Side-chain changes in a minibinder for a DUF1641 domain-containing protein

The target is a DUF1641 domain-containing protein from Pseudomonadota.

Target sequence: MAELPAAAEQVLKMHAPFIHAVVDAVRDRSRIPALLEMLREAESRGWALLVSVVRQILDGQRERTLMLGLDEEDKVIVEAILAGIANPATLPALGNAGDAQAAAPGLATMVMLAARGNVEAFTTLANMAEQMMKAGGDMARLGGIMRRLIDGERDEARLTKGMGELGRKLVRDLLAELERTTLH

Starting binder sequence: SIIIEIIVRFVYHMTLFAVHMYAEEAKKEEEDDDDDDERRRRRLSLFRLALFFARLPARLRRRIRRERR

The predicted pose of the binder on its target:
Amino acid sequence: MAELPAAAEQVLKMHAPFIHAVVDAVRDRSRIPALLEMLREAESRGWALLVSVVRQILDGQRERTLMLGLDEEDKVIVEAILAGIANPATLPALGNAGDAQAAAPGLATMVMLAARGNVEAFTTLANMAEQMMKAGGDMARLGGIMRRLIDGERDEARLTKGMGELGRKLVRDLLAELERTTLH
Amino acid sequence: SIIIEIIVRFVYHMTLFAVHMYAEEAKKEEEDDDDDDERRRRRLSLFRLALFFARLPARLRRRIRRERR
Repeated sequence: MAELPAAAEQVLKMHAPFIHAVVDAVRDRSRIPALLEMLREAESRGWALLVSVVRQILDGQRERTLMLGLDEEDKVIVEAILAGIANPATLPALGNAGDAQAAAPGLATMVMLAARGNVEAFTTLANMAEQMMKAGGDMARLGGIMRRLIDGERDEARLTKGMGELGRKLVRDLLAELERTTLH
Repeated sequence: SIIIEIIVRFVYHMTLFAVHMYAEEAKKEEEDDDDDDERRRRRLSLFRLALFFARLPARLRRRIRRERR
């Protein structure tokens, strides 16, 4: 497994959809209505300061003083937005299959920690599963099996029922990781 | 602590999984001339999910700082 990149790169990769959505809306006004819906969602989740800055950027402001008061992560995000407006070649990559495939080992570790009573791992998985259920599709199906996995279910066919290929691959890799951990 | 580092690493990779699914859904929407309401809603839902996941590490780190004080 590749080691984790520097913190700023992690922030950029994780927030790439948001950064792209803002830059795209600046460059193509027809995208603004969809972005405004996303901004209201982000604001309702406690991101009001970042959303306020993004709204000023949509109104044409570009000065670095926009970042006063933002925490380190939000500064990285806003800097990437401003850079992307000036030069789209600076935009972070919007995901890749390799990064997506890296989730199985960590998920297996989280399942084992939760099964062993670690409260932080269990709470993190529960919160993530709740949000995954809202996303629909394979993400909702994955969210729906987290507790079953913690409780020890390992039957691939039952766990992957109704999933498409991406979800099935993640579950298959996860089960392989869980089997490896059990043998050691 | 080692546990929080494990959780942060996991959240990072799960976020990238969600970002990948979002990117694949956006690509399908671009290729399809029909504006499928279900596909659009699914793309928005994946966007929200990725955003929620992406902010978890900061929440965990702030929690550690408060507990250590």

All structures and binding effects described here are computational predictions, not experimental measurements.

The first step changes Y to E at position 12, R to K at 48 and L to Y at 51. One would expect this variant to bind about as tightly as its parent, the starting design. On the binder's first helix, E12 keeps target M14 but loses the tyrosine's contacts with L4, P5 and Q10. On the second helix, K48 pairs with target E41 but no longer E37, while Y51 adds target F18 and A42. Gains and losses may cancel, and the parent is kept.

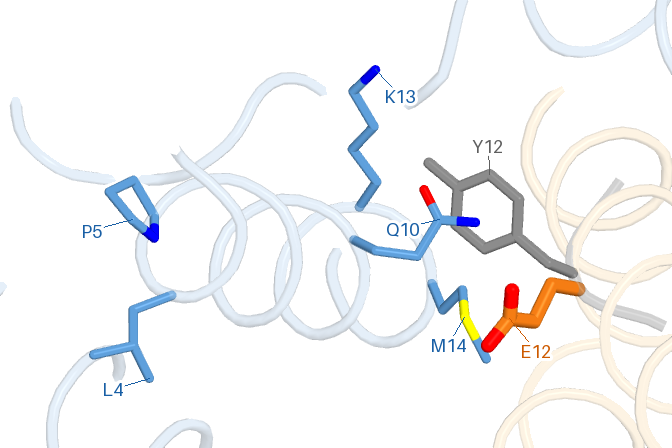
Y to E at position 12 near target L4, P5, Q10 and M14, with the old side chain gray, the new one orange and target residues blue. These views use one predicted model apiece and draw its polar contacts as dashes; some don't hold up in repeat predictions, and the text doesn't count them.

Following changes of I to Y at position 4, Y to V at 12 and F to Q at 52, the binder is predicted to hold the target as tightly as the parent does. Binder Y4 leaves target E120, the smaller V12 retains target L4 and Q10, and Q52 replaces packing against target Q131 with a hydrogen bond. These positions appear tolerant, but nothing is carried forward.

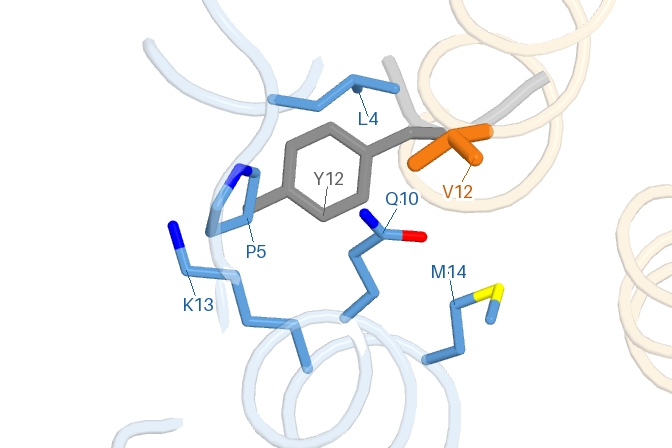
Y to V at position 12, with target L4, P5, Q10 and M14.

With I to L at position 4 alone, the modelled interaction keeps the parent's strength. The leucine loses the isoleucine's contact with target E120, suggesting that this contact is worth little. The parent stays.

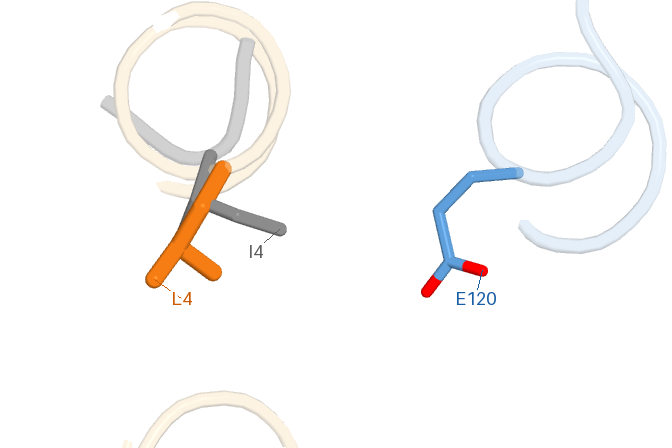
I to L at position 4, beside target E120.

For Y to Q at position 12, Y to K at 22 and L to F at 49, the predicted effect on binding is strongly unfavorable. Binder Q12 retains only target M14, K22 loses target P17 and L94, and F49 keeps target Q131 and M139 but loses M132 and A135. Since glutamate at 12 was tolerated with the same reduced contact, suspicion falls on the other changes: lysine suits a nonpolar patch poorly, and a rigid ring may not fit where leucine did. The variant is dropped.

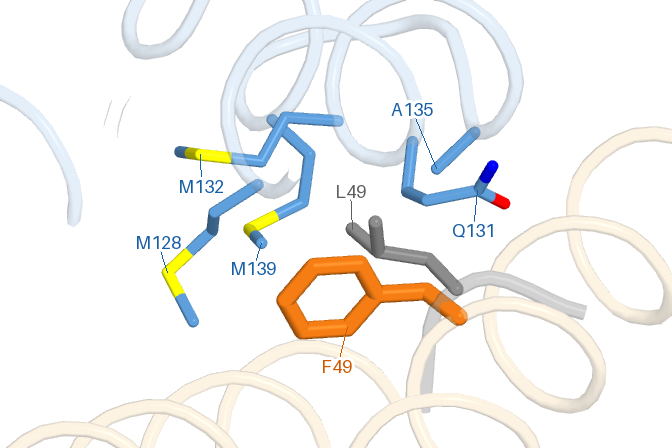
L to F at position 49, among target Q131, M132, A135 and M139.

The variant with F to L at position 17, Y to F at 22 and L to G at 44 is predicted to bind about as tightly as the parent. Binder L17 holds target A100 and M139 but no longer reaches L142 or L170. Binder F22 still lies against target P17, and G44 only grazes target M38. The contacts do not explain why so much packing can go at no evident cost. The parent remains.

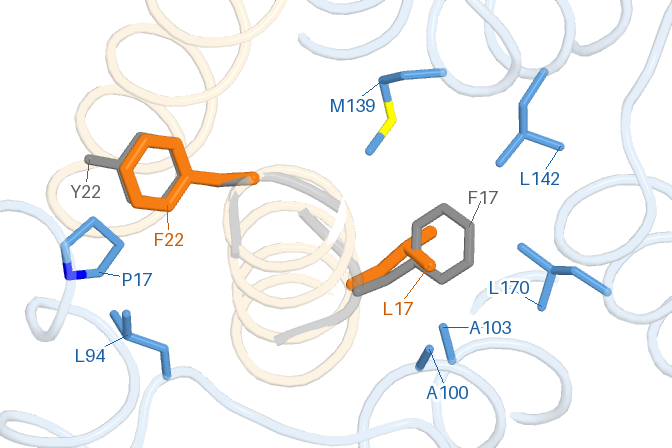
F to L at position 17 and Y to F at 22, with target P17, L94, A100 and M139.

Changing F to L at position 10, Y to L at 22 and F to M at 47 gives a lower computed affinity than the parent's. Binder L10 stays against target G106, L107, M110 and M128 but falls short of L125. Binder L22 loses target L94, and M47 loses target F18. Each change removes an aromatic ring from a hydrophobic surface, plausibly leaving it less well filled, though none can be blamed individually. All are discarded.

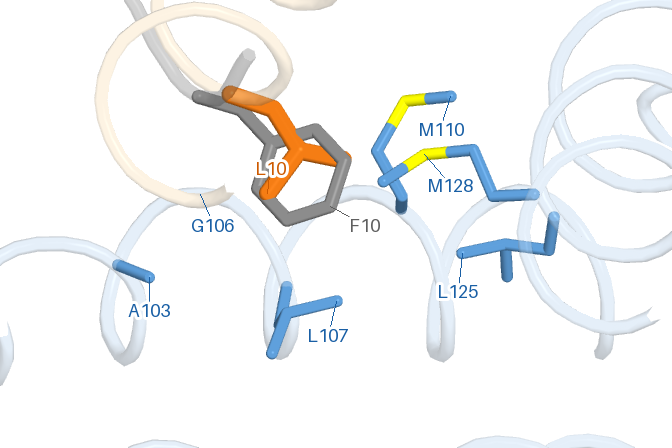
F to L at position 10, among target G106, L107, M110, L125 and M128.

With H to N at position 20, L to G at 46 and F to Y at 47, one would expect weaker binding than the parent's. The shorter binder N20 keeps target A100 but loses N96, A97 and L166. Binder G46 gives up a faint contact with target M139, and glycine tends to destabilize helices. Binder Y47 loses target F18. This step cannot separate these effects, and the parent is retained.

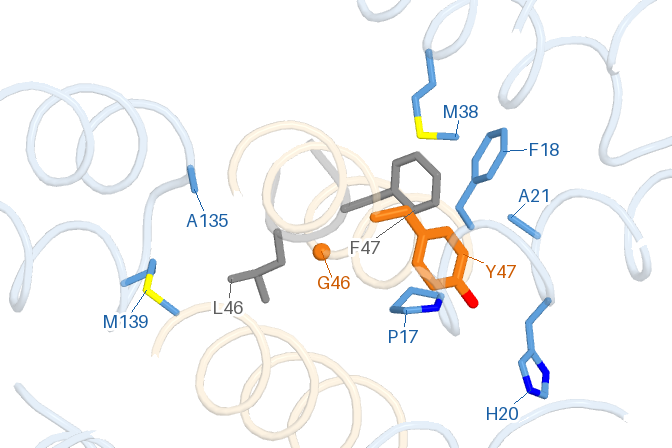
F to Y at position 47 and L to G at 46, with target P17, F18, M38 and M139.

After H to Y at position 20, Y to S at 22 and S to I at 45, the binder is predicted to bind less tightly. Binder Y20 keeps the histidine's neighbors and adds target G95, while I45 touches target A135 as serine did. The small S22, however, leaves target P17 and L94. Losing that ring is a plausible cause, as it is absent from every weakened variant changed at 22, though always alongside other changes. The parent stands.

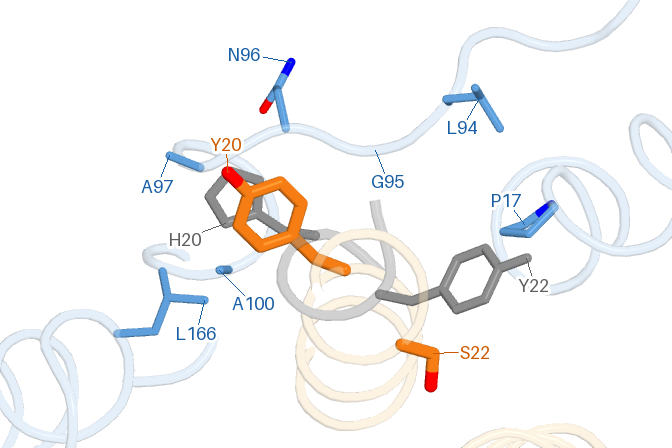
H to Y at position 20 and Y to S at 22, with target P17, L94, G95 and N96.

With A to F at position 18, A to F at 54 and R to Q at 55, the modelled interaction loses strength against the parent. Binder F18 gains packing with target M132 and M139, and F54 adds target W47. The neutral Q55 loses target H15 and the salt bridge to D74, and binder contacts with target P17 and A135 disappear elsewhere. The new rings may crowd the interface, or the lost charge may matter. The changes are set aside.

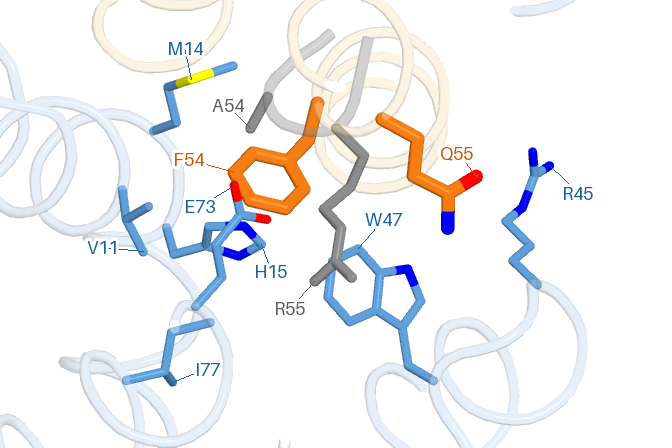
R to Q at position 55 and A to F at 54, with target M14, H15 and W47.

For R to E at position 48, the computed verdict on binding is neutral. The charge reversal removes salt bridges to target E37 and E41, although the side chain still rests against E41. These ion pairs seem to add little, perhaps because water competes for the charges. The parent is unchanged.

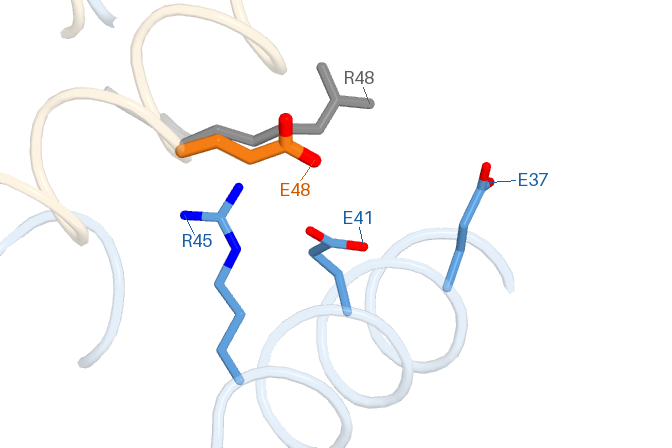
R to E at position 48, near target E37, E41 and R45.

The variant with S to L at position 45 is predicted to bind about as tightly as the parent. Leucine, like serine, packs against target A135, so its extra hydrophobic bulk finds no new partner. It is not adopted.

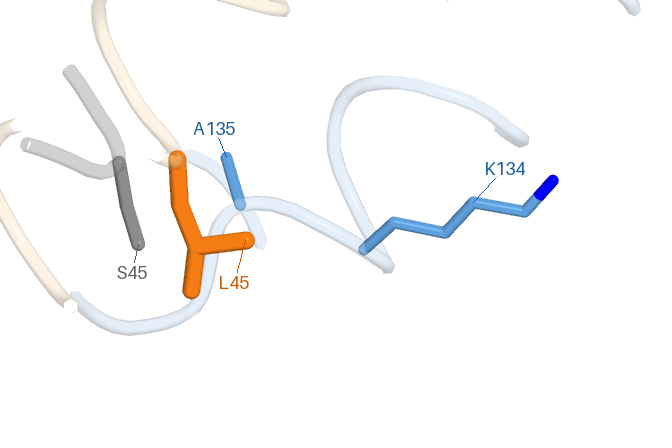
S to L at position 45, beside target K134 and A135.

For R to L at position 62, predicted affinity is similar to the parent's. The salt bridge to target D71 disappears and leucine makes no lasting contact in its place, suggesting another dispensable ion pair. The arginine is kept.

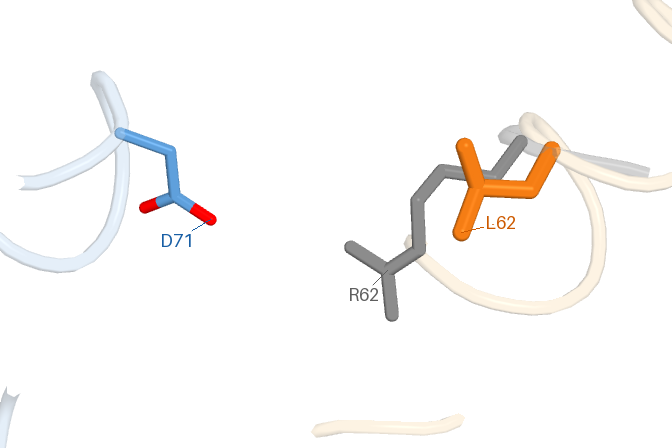
R to L at position 62, near target D71.

One would expect the variant with I to M at position 7, Y to W at 12 and L to K at 60 to match the parent's binding. Binder M7 trades target T124 for A121, and K60 loses a marginal contact with target E120. The larger W12 adds target K13 and a hydrogen bond to the backbone of Q10. Extra contacts at 12 bring no evident benefit in this combination, and the parent stays.

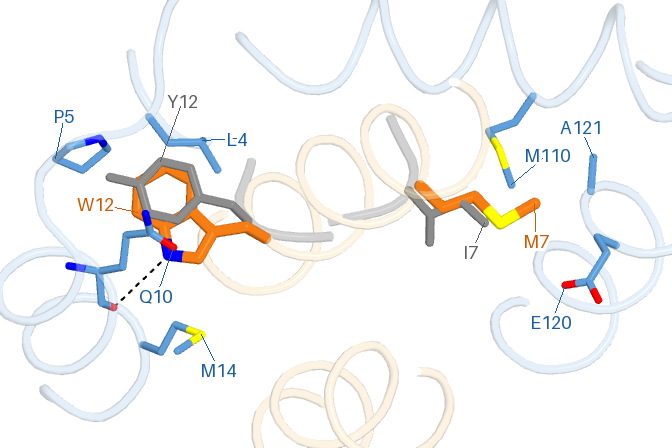
Y to W at position 12 and I to M at 7, with target L4, Q10, M110 and A121.

Following F to Y at position 47 alone, the binder is predicted to bind more tightly than the parent. The ring keeps target P17, F18 and M38 and exchanges A21 for E41. Tyrosine plausibly suits this border between nonpolar and charged surface, although no hydrogen bond from its hydroxyl is seen. Elsewhere, binder H20 gains a hydrogen bond to the backbone of target N96. The earlier loss with Y47 therefore probably arose from the accompanying changes at 20 and 46. This variant becomes the parent.

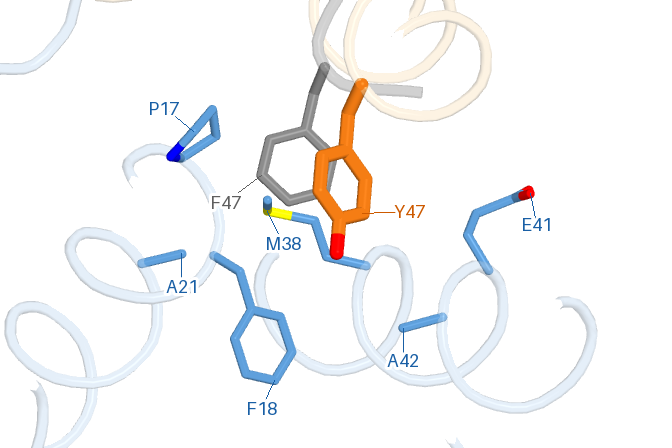
F to Y at position 47, among target P17, F18, M38 and E41.

With I to L at position 3, P to A at 57 and A to R at 58, the modelled interaction gains strength over the new parent. Binder L3 contacts target N118 instead of L113. Where the parent made no stable contact, A57 now packs against target M14 and R58 against target W47. Removing proline may also steady the second helix, whose R61 and R62 gain salt bridges to target E73 and D71. The credit cannot be divided, and all three changes are carried forward.

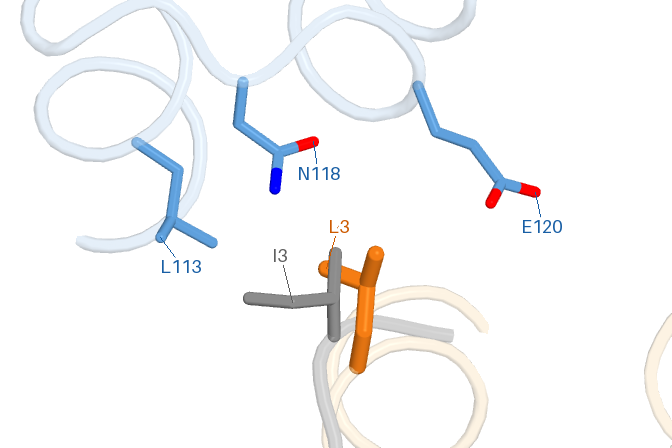
I to L at position 3, with target L113, N118 and E120.

For I to L at position 4, V to H at 8 and R to K at 61, the predicted effect on binding is neutral. Binder L4 only brushes target E120, H8 sits loosely by target L4 and Q10, and K61 preserves the salt bridge to target E73. Marginal contacts stay marginal and the charge is conserved, so the parent is kept.

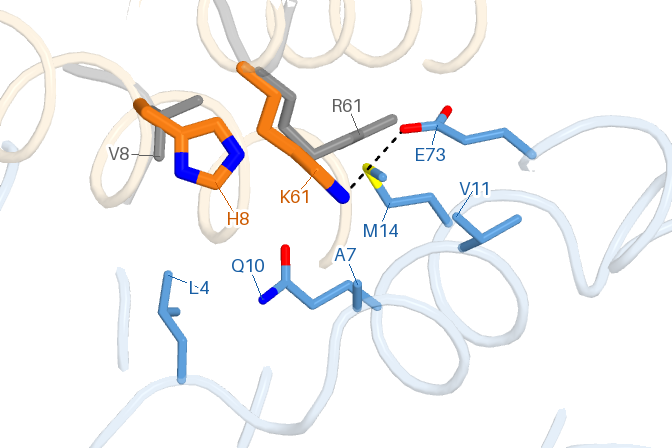
R to K at position 61 and V to H at 8, with target L4, Q10 and E73.

The best design overall carries L3, Y47, A57 and R58. It is predicted to bind far better than the starting design, with a confidently modelled interface.

Final binder sequence: SILIEIIVRFVYHMTLFAVHMYAEEAKKEEEDDDDDDERRRRRLSLYRLALFFARLARRLRRRIRRERR

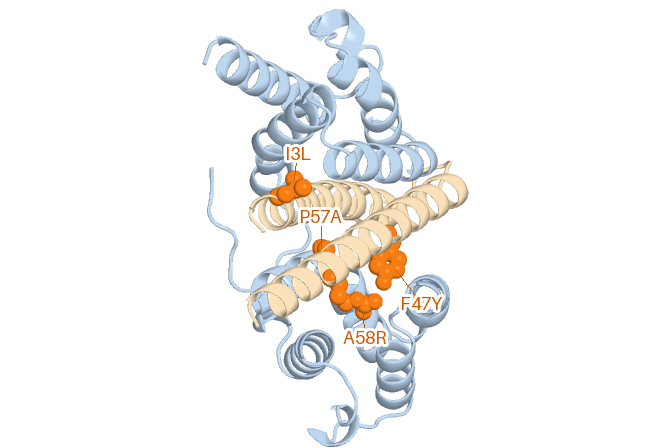
The final complex, with the target pale blue, the binder pale orange and side chains that differ from the start as orange spheres.

For this target, the predictions favor broad hydrophobic packing from both binder helices. The clearest preference is tyrosine at binder position 47, against target P17, F18, M38 and E41. Grouped changes suggest, less firmly, keeping an aromatic ring at 10 for target M110, L125 and M128, another at 22 for target P17, histidine at 20 beside target N96, and leucine at 49 against target M132 and M139. Leucine at 3, alanine at 57 and arginine at 58 are favored as a set.

Binder positions 4, 12 and 45 accept varied side chains, and the salt bridges from 48 and 62 appear optional. The predictions caution against small or charged residues at 22, phenylalanine at 49, asparagine at 20 combined with glycine at 46, and bulky rings at 18 and 54 combined with loss of the arginine at 55.